# Side-chain replacements in a minibinder for a bacterial aldo/keto reductase

The target is a bacterial aldo/keto reductase: MPPGVLGRTNRAFPPVWLALGVPSAPEETEPMLALAREAGVPLDITAQPGLWGGRMRGSEDFFSVIGPSHHERATEHSHAIDLTQAHLIETLSAIGREWIDIYWLRIRRPLEEFQIDGALEALESARQDGHVRYLGLACDGPGLSALSVWQFHDAFELLMVDGSDENEAYRTLSSFAAERRVGIVHRVASTAEITAFPSLVTVRNERDVRSALEAGA

The starting minibinder, our initial reference: NTRSKVELRREALEGENGSPEVRFFKKLVKDALENGTEEEKAEVREAQEIQAKLVKEVRRELARARRR

Co-folded model of the target and the binder:
């Protein structure tokens, strides 16, 4: 299946991306890594940034990370900045380079504006400084929570939605994203759940990697 | 080619009936309050309360921007 242009990134991306999960057994790490790197697809390292980032330290591979939502604990705007910067710095240290290709701001529940705005200030500054290539919004909970961010912020090149969830909020948010030329990535737990492309597929062993890559072939 | 924060907020709050995104937010809240489980209702009430604070803050920022 050929690559397609992903919204206002103006880049072509392969139809399947790999979320490198916690390996199902330690001996799976090397076979997974070998296949993933050979394929040359985007790699999300959120589940184990130290493991995957460490094994690929300093490489030119395309890396994605979904933030842990530490800004949820912020008590003021500057605290949200600090928490978000700390995680970004930790991530860059784990991968041994000064940039990450996609940082996804994760929204799991309704948040106050200073929490969102502080997190976005940190990330937009990092993008301007070359430490983040693309900024994404990851919907990881009720679609209403992501809508609360979306309606007042247009900072994102990318939107991640649950590829297996057919709720009205995700469909409508995807429609709003398309109107703004924001690229849509569909997060799925397995190859069997792929309904649209590009899909970010969680993989935990060599067989999962082969299955996911074959689905994009 | 992101819109400025001020431009987006003006579109969201100062247009007739607000932006499509704001209108859809209100629709989802209304639907859940009318037809949702108690858990769904509690969730949307929290979101609604936070949204009200955000709208108030955004309106203050827009007022300040006009004075300059």
């Amino acid at each position: 299946m050929p690559p397609g242009v992903l919204g206002r990134t103006n880049r072509a991306f392969p139809p399947v991306w790999l979320a490198l999960g916690v390996p199902s057994a330690p001996e799976e790490t090397e076979p997974m890594l070998a296949l993933a790197r050979e394929a040359g697809v985007p790699l999300d390292i959120t589940a184990q940034p130290g493991l995957w980032g460490g094994r690929m330290r300093g490489s030119e591979d395309f890396f994605s990370v979904i933030g842990p939502s530490h800004h949820e604990r912020a008590t003021e705007h500057s605290h949200a900045i600090d928490l978000t910067q700390a995680h970004l710095i930790e991530t860059l240290s784990a991968i041994g380079r000064e940039w990450i290709d996609i940082y996804w701001l994760r929204i799991r529940r309704p948040l106050e504006e200073f929490q969102i705005d502080g997190a976005l200030e940190a990330l937009e500054s990092a993008r301007q400084d070359g430490h983040v290539r693309y900024l994404g919004l990851a919907c990881d909970g009720p679609g209403l929570s992501a809508l609360s961010v979306w309606q007042f912020h247009d900072a994102f090149e990318l939107l991640m939605v649950d590829g297996s969830d057919e709720n009205e909020a995700y469909r409508t948010l995807s429609s709003f994203a398309a109107e703004r030329r924001v690229g849509i990535v569909h997060r799925v737990a397995s190859t069997a759940e792929i309904t649209a492309f590009p899909s970010l597929v969680t993989v935990r062993n060599e067989r999962d990697v082969r299955s996911a890559l074959e689905a994009g072939a | 080619n992101t819109r400025s924060k001020v431009e987006l907020r003006r579109e969201a709050l100062e247009g007739e009936n607000g932006s499509p995104e704001v209108r859809f937010f209100k629709k989802l809240v209304k639907d859940a309050l009318e037809n949702g489980t108690e858990e769904e209702k509690a969730e949307v009430r929290e979101a609604q309360e936070i949204q009200a604070k955000l709208v108030k803050e955004v309106r203050r920022e827009l007022a300040r921007a006009r004075r300059r």

All structures and binding outcomes here are predictions, with no laboratory measurements behind them.

1. F25I sends computed binding sharply down. In the reference, Phe25 on binder helix 2 rests against the target's Leu144, Leu147, Ser148 and Gln151. Isoleucine is also hydrophobic, but the design has no reliable bound position, suggesting that a branched side chain fits this patch poorly.

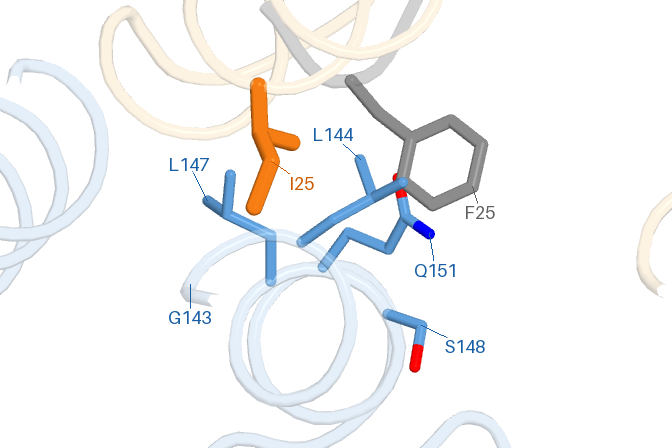
F25I overlaid on the reference pose, with the old side chain in gray, the new in orange, and target residues including Leu144, Leu147 and Gln151 in blue. These views use one predicted model apiece and draw its polar contacts as dashes; the discussion ignores those that don't recur across predictions.

2. R3E underperforms badly in silico. Arg3, in the binder's opening loop, makes a backbone hydrogen bond to target Asp154 and lies near target Arg180. Glutamate might suit Arg180 but could repel Asp154, a guess that the variant's uncertain placement leaves unchecked.

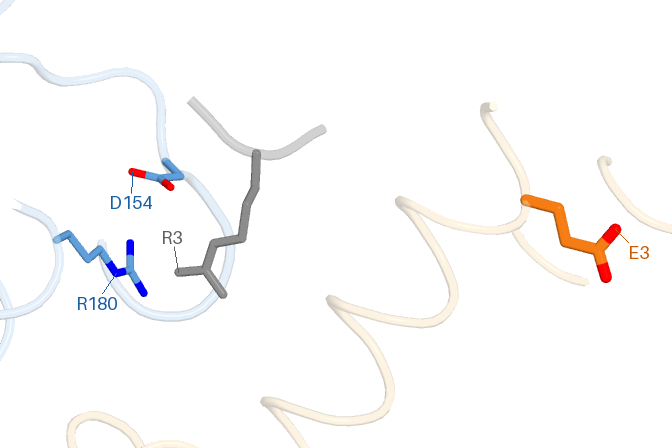
R3E superimposed on the reference, beside target Asp154 and Arg180.

3. With V55A, computed binding goes far down. Val55 on binder helix 3 only grazes target Phe152, yet shortening it leaves no dependable model of the complex. So light a contact does not explain the loss.

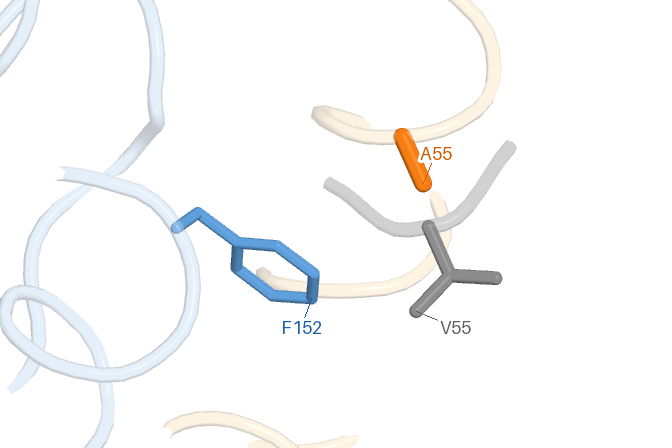
V55A placed in the reference pose, near target Phe152.

4. F25M underperforms the reference in silico by a wide margin. Methionine offers a flexible chain where the binder's ring meets target Leu144 and Leu147, and no convincing bound arrangement emerges. Hydrophobicity alone seems insufficient here.

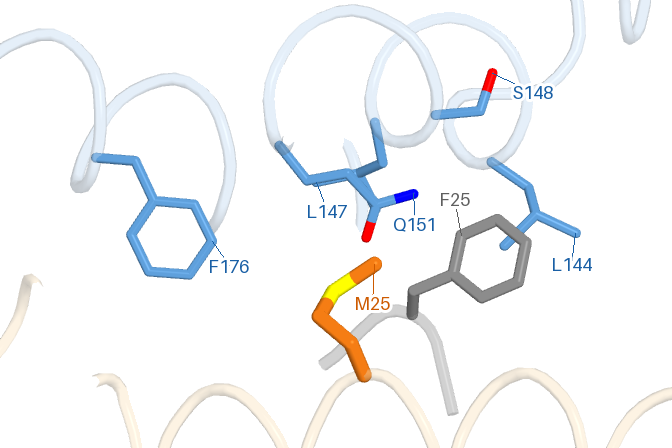
F25M overlaid on the reference, among target Leu144, Leu147, Gln151 and Phe176.

5. T2W takes computed binding steeply down. The binder's Thr2, a loop residue, just brushes target Arg8 and Asp154. Tryptophan's bulk may be hard to accommodate at this edge, though its placement is too uncertain to show a clash.

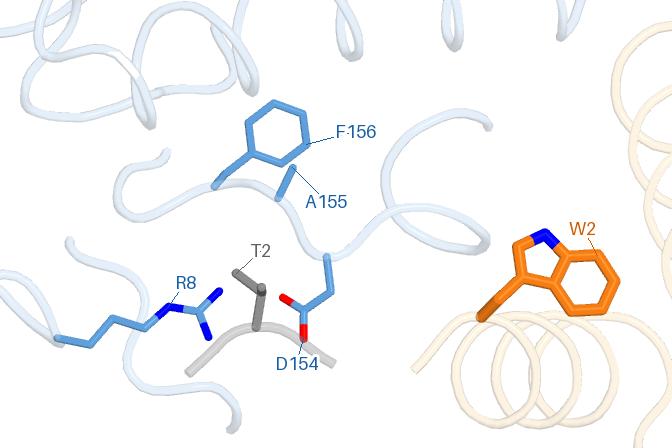
T2W in the reference pose, with target Arg8, Asp154, Ala155 and Phe156.

6. The I50K design heavily underperforms in silico. Ile50 on binder helix 3 lies along the target loop of Pro110, Leu111 and Glu112. Lysine could in principle pair with Glu112, but no trustworthy complex results, perhaps because this loop favors a compact nonpolar partner.

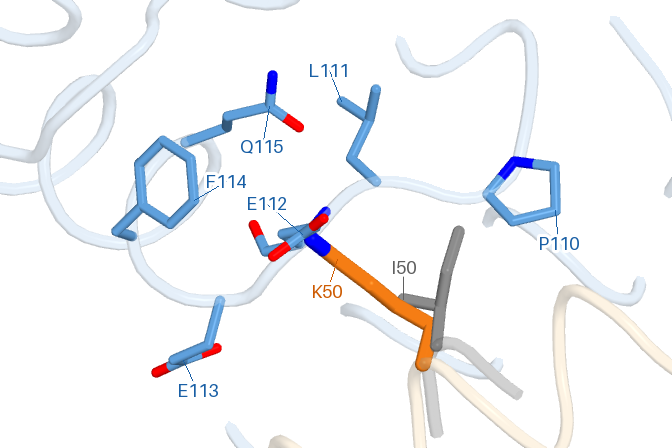
I50K superimposed on the reference, along target Pro110 through Gln115.

7. Computed binding goes down a long way with F25T. Threonine is small and partly polar, so it probably cannot cover target Leu144 and Leu147 as the binder's Phe25 does. Its own contacts cannot be assigned reliably.

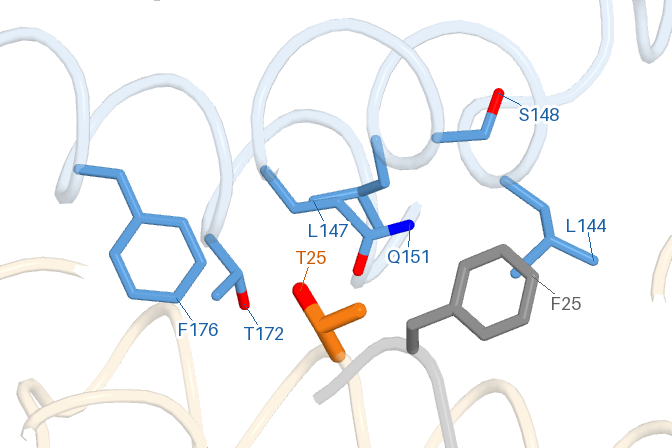
F25T laid onto the reference, facing target Leu144, Leu147, Ser148 and Gln151.

8. R9H strongly underperforms in silico. Arg9 on binder helix 1 forms a salt bridge with target Glu113 and leans on target Phe152. Histidine, shorter and mostly uncharged, is unlikely to do both jobs, and the binder's position becomes uncertain.

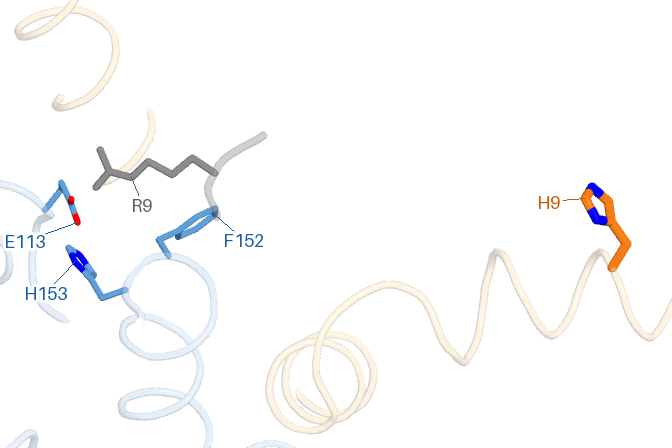
R9H overlaid on the reference, next to target Glu113, Phe152 and His153.

9. E21G brings computed binding down. Glu21 on binder helix 2 contacts target Phe176 and pairs with the charge of target Arg180. Glycine has no side chain for either role and may also loosen the helix. The resulting complex is poorly defined.

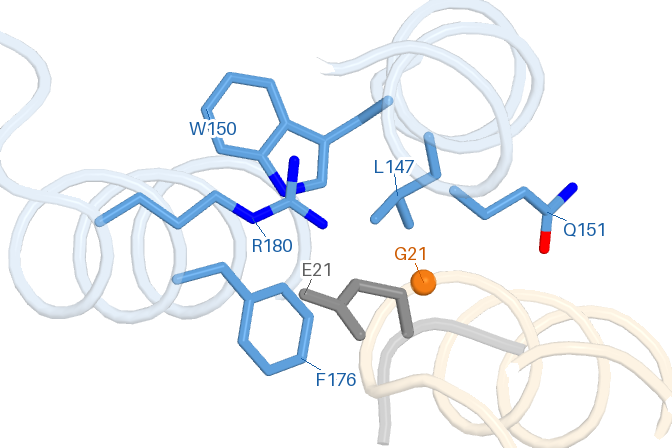
E21G in the reference pose, near target Trp150, Gln151, Phe176 and Arg180.

10. With F25Y, the design underperforms severely in silico. Tyrosine keeps the ring that faces target Leu144, Leu147, Ser148 and Gln151, adding only a hydroxyl, yet it yields no reliable fit. The site may lack room or a hydrogen-bond partner for that group.

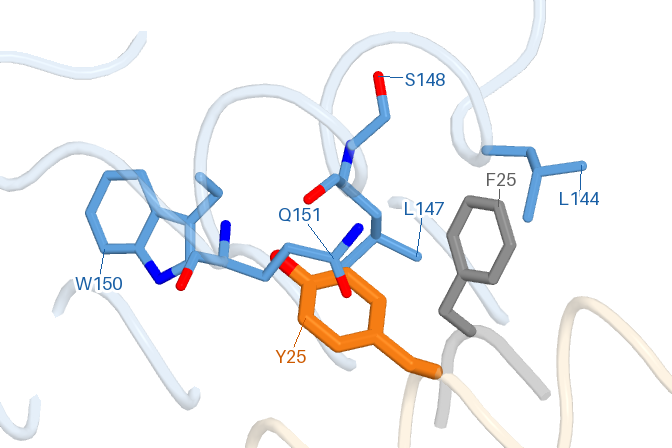
F25Y superimposed on the reference, among target Leu144, Leu147, Ser148, Trp150 and Gln151.

11. F24G drives computed binding far down. Phe24 on binder helix 2 spans target Leu147, Glu168, Ala169, Thr172 and Phe176. Glycine leaves no credible docked structure, plausibly because it both uncovers this broad surface and makes the helix more flexible.

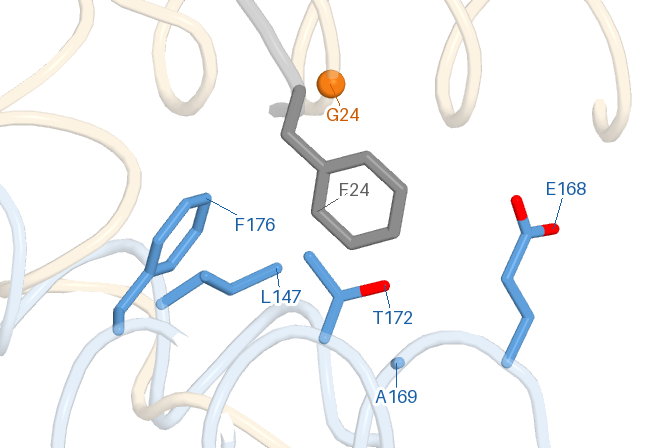
F24G laid onto the reference, opposite target Leu147, Glu168, Ala169, Thr172 and Phe176.

12. R3W greatly underperforms in silico, so the starting design remains the reference. Tryptophan removes the binder's positive charge near target Arg180 and Asp154, and its position is unresolved. Any relief from repulsion appears to be outweighed by what arginine offers beside the aspartate.

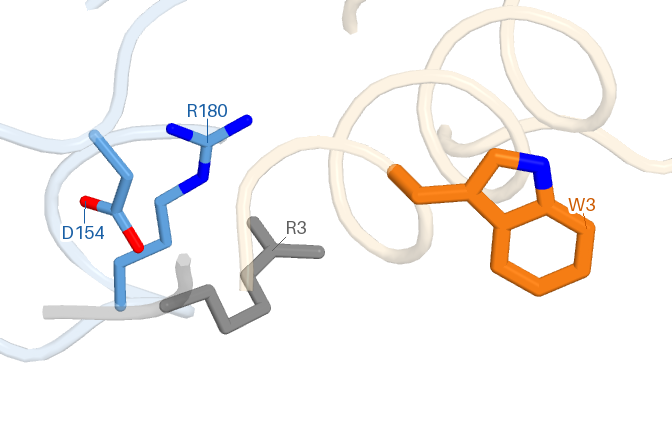
R3W overlaid on the reference, beside target Asp154 and Arg180.

13. V44A sends computed binding sharply up, and this design becomes the reference. Val44 on binder helix 3 presses against target Leu144, whereas alanine only skims it. Less contact can help: valine may crowd a leucine that binder helix 2 also engages, and alanine is generally more comfortable in a helix.

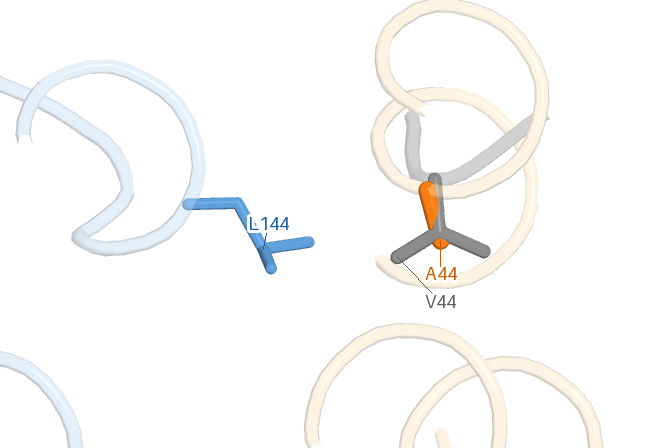
V44A beside target Leu144.

14. Q51Y underperforms the new reference in silico by a large margin and is dropped. Gln51 on binder helix 3 hydrogen-bonds to target Gln151. Tyrosine gives no dependable complex, possibly because its rigid, bulky ring cannot put a polar group in the same spot.

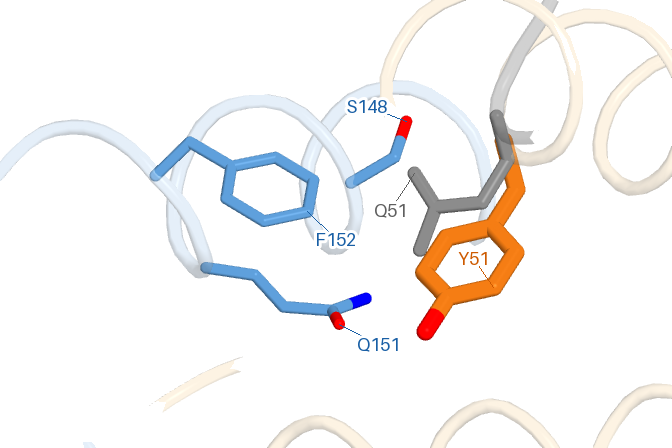
Q51Y with target Ser148, Gln151 and Phe152.

15. E43I leaves computed binding about level and is not carried forward. In the current reference, Glu43 on binder helix 3 scarcely reaches target Pro110 and Pro142. Isoleucine settles against both, a reminder that extra nonpolar contact need not improve a design.

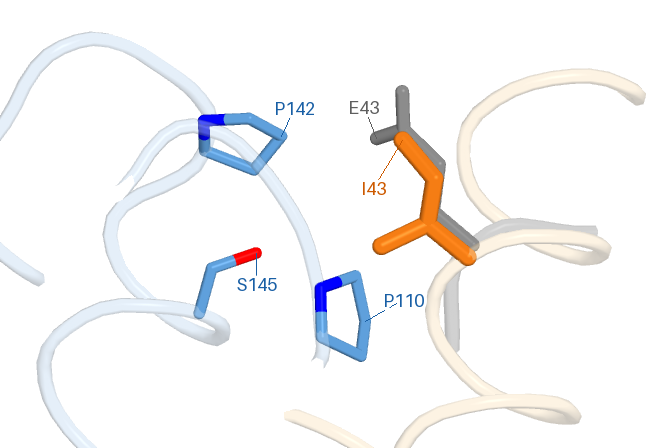
E43I near target Pro110, Pro142 and Ser145.

16. L8V outperforms the reference in silico and is kept alongside V44A. On binder helix 1, valine touches target Phe152, His153 and Asp154, just as leucine does. Meanwhile, binder Arg3 gains close contact with target Asp154 and Arg180, so the shorter side chain may let the nearby loop sit more snugly.

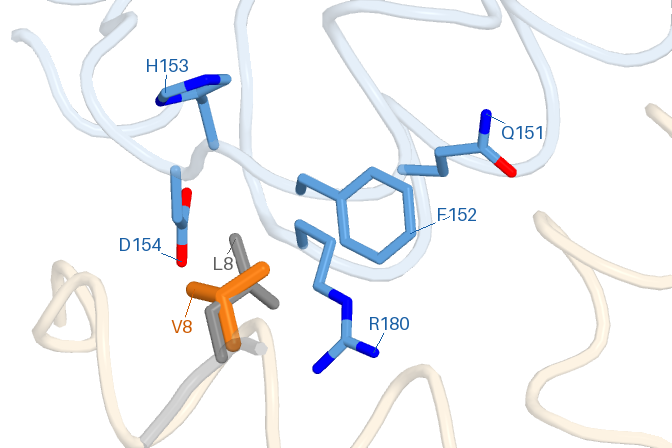
L8V among target Gln151, Phe152, His153, Asp154 and Arg180.

17. With E57A, computed binding goes up, and the replacement joins the reference. Glu57 on binder helix 3 has no consistent target partner at this stage, while alanine rests against target Glu113. Binder Arg9 gains hydrogen bonds to target His153 and the backbone of Phe152, and binder Val58 now meets that phenylalanine. In exchange, binder Phe25 loses contact with target Gln151, as do binder Glu46 and Ala47 with target Pro110. Removing a negative charge near Glu113 may allow this shift.

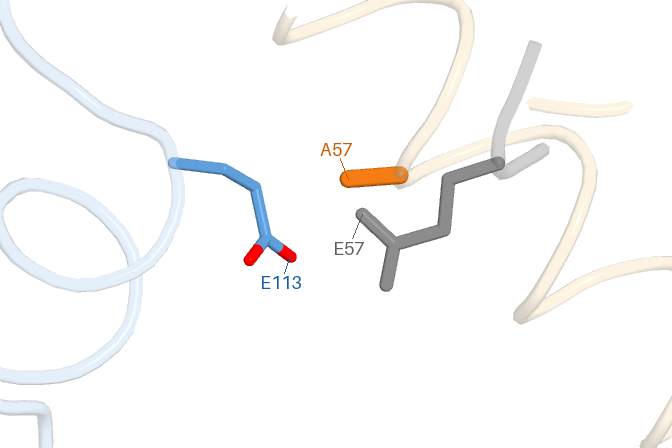
E57A next to target Glu113.

18. R3E, applied to this updated reference, takes computed binding steeply down and is discarded. Binder Arg3 here has both a salt bridge and a backbone hydrogen bond to target Asp154, while glutamate holds no lasting contact. Target Arg180 trades its salt bridge with binder Glu11 for one with Glu21, and binder Leu54 picks up target Glu112. These gains apparently cannot replace the hold on Asp154.

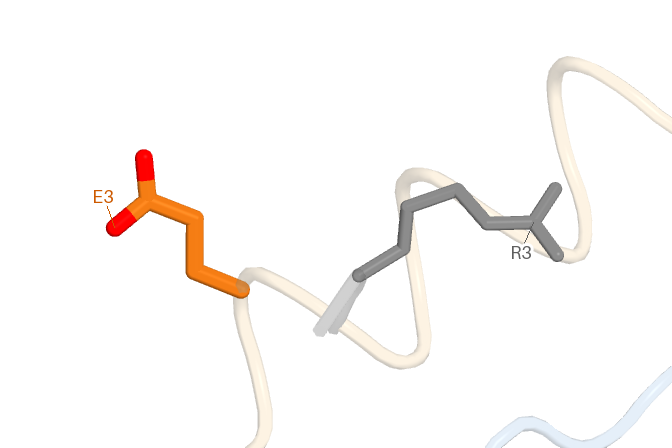
R3E with the previous binder laid onto the new pose, and no target residue near enough to draw.

The best design is L8V+V44A+E57A, which far outperforms the start in silico and has a confidently predicted interface: NTRSKVEVRREALEGENGSPEVRFFKKLVKDALENGTEEEKAEAREAQEIQAKLVKAVRRELARARRR

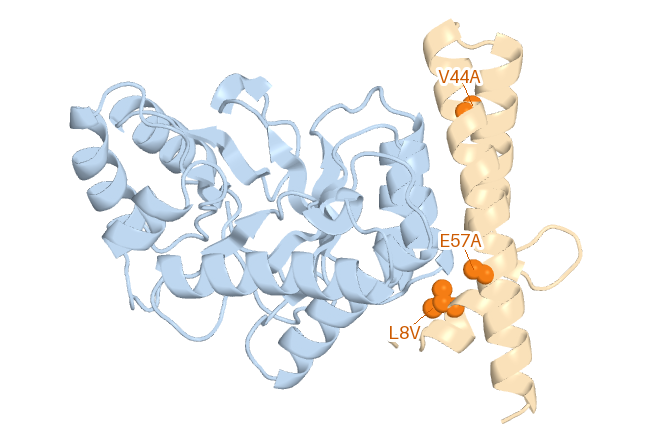
The whole final complex, with the target in pale blue, the binder in pale orange, and the L8V+V44A+E57A side chains as orange spheres.

The predictions favor a hydrophobic center on binder helix 2, with Phe24 against target Leu147, Thr172 and Phe176, and Phe25 against target Leu144, Leu147 and Ser148. Position 25 looks especially selective, since isoleucine, methionine, threonine and even tyrosine all fall far short. On helix 3, binder Ile50 supplies nonpolar contact with target Pro110 and Leu111.

Around this center, the favored polar residues are binder Arg3 facing target Asp154, binder Arg9 reaching target Glu113 and Asp117, and binder Gln51 bonding to target Gln151. Glutamate is also preferred to glycine at binder position 21.

Smaller side chains improve predicted binding at particular binder sites: Val8 by target Phe152, Ala44 by target Leu144, and Ala57 by target Glu113. Trimming is no general rule, as binder Val55 fares much better than alanine. The predictions argue against glycine at binder positions 21 and 24, lysine at 50, bulky rings at 2, 3 and 51, and giving up the arginines that face the target's acidic residues.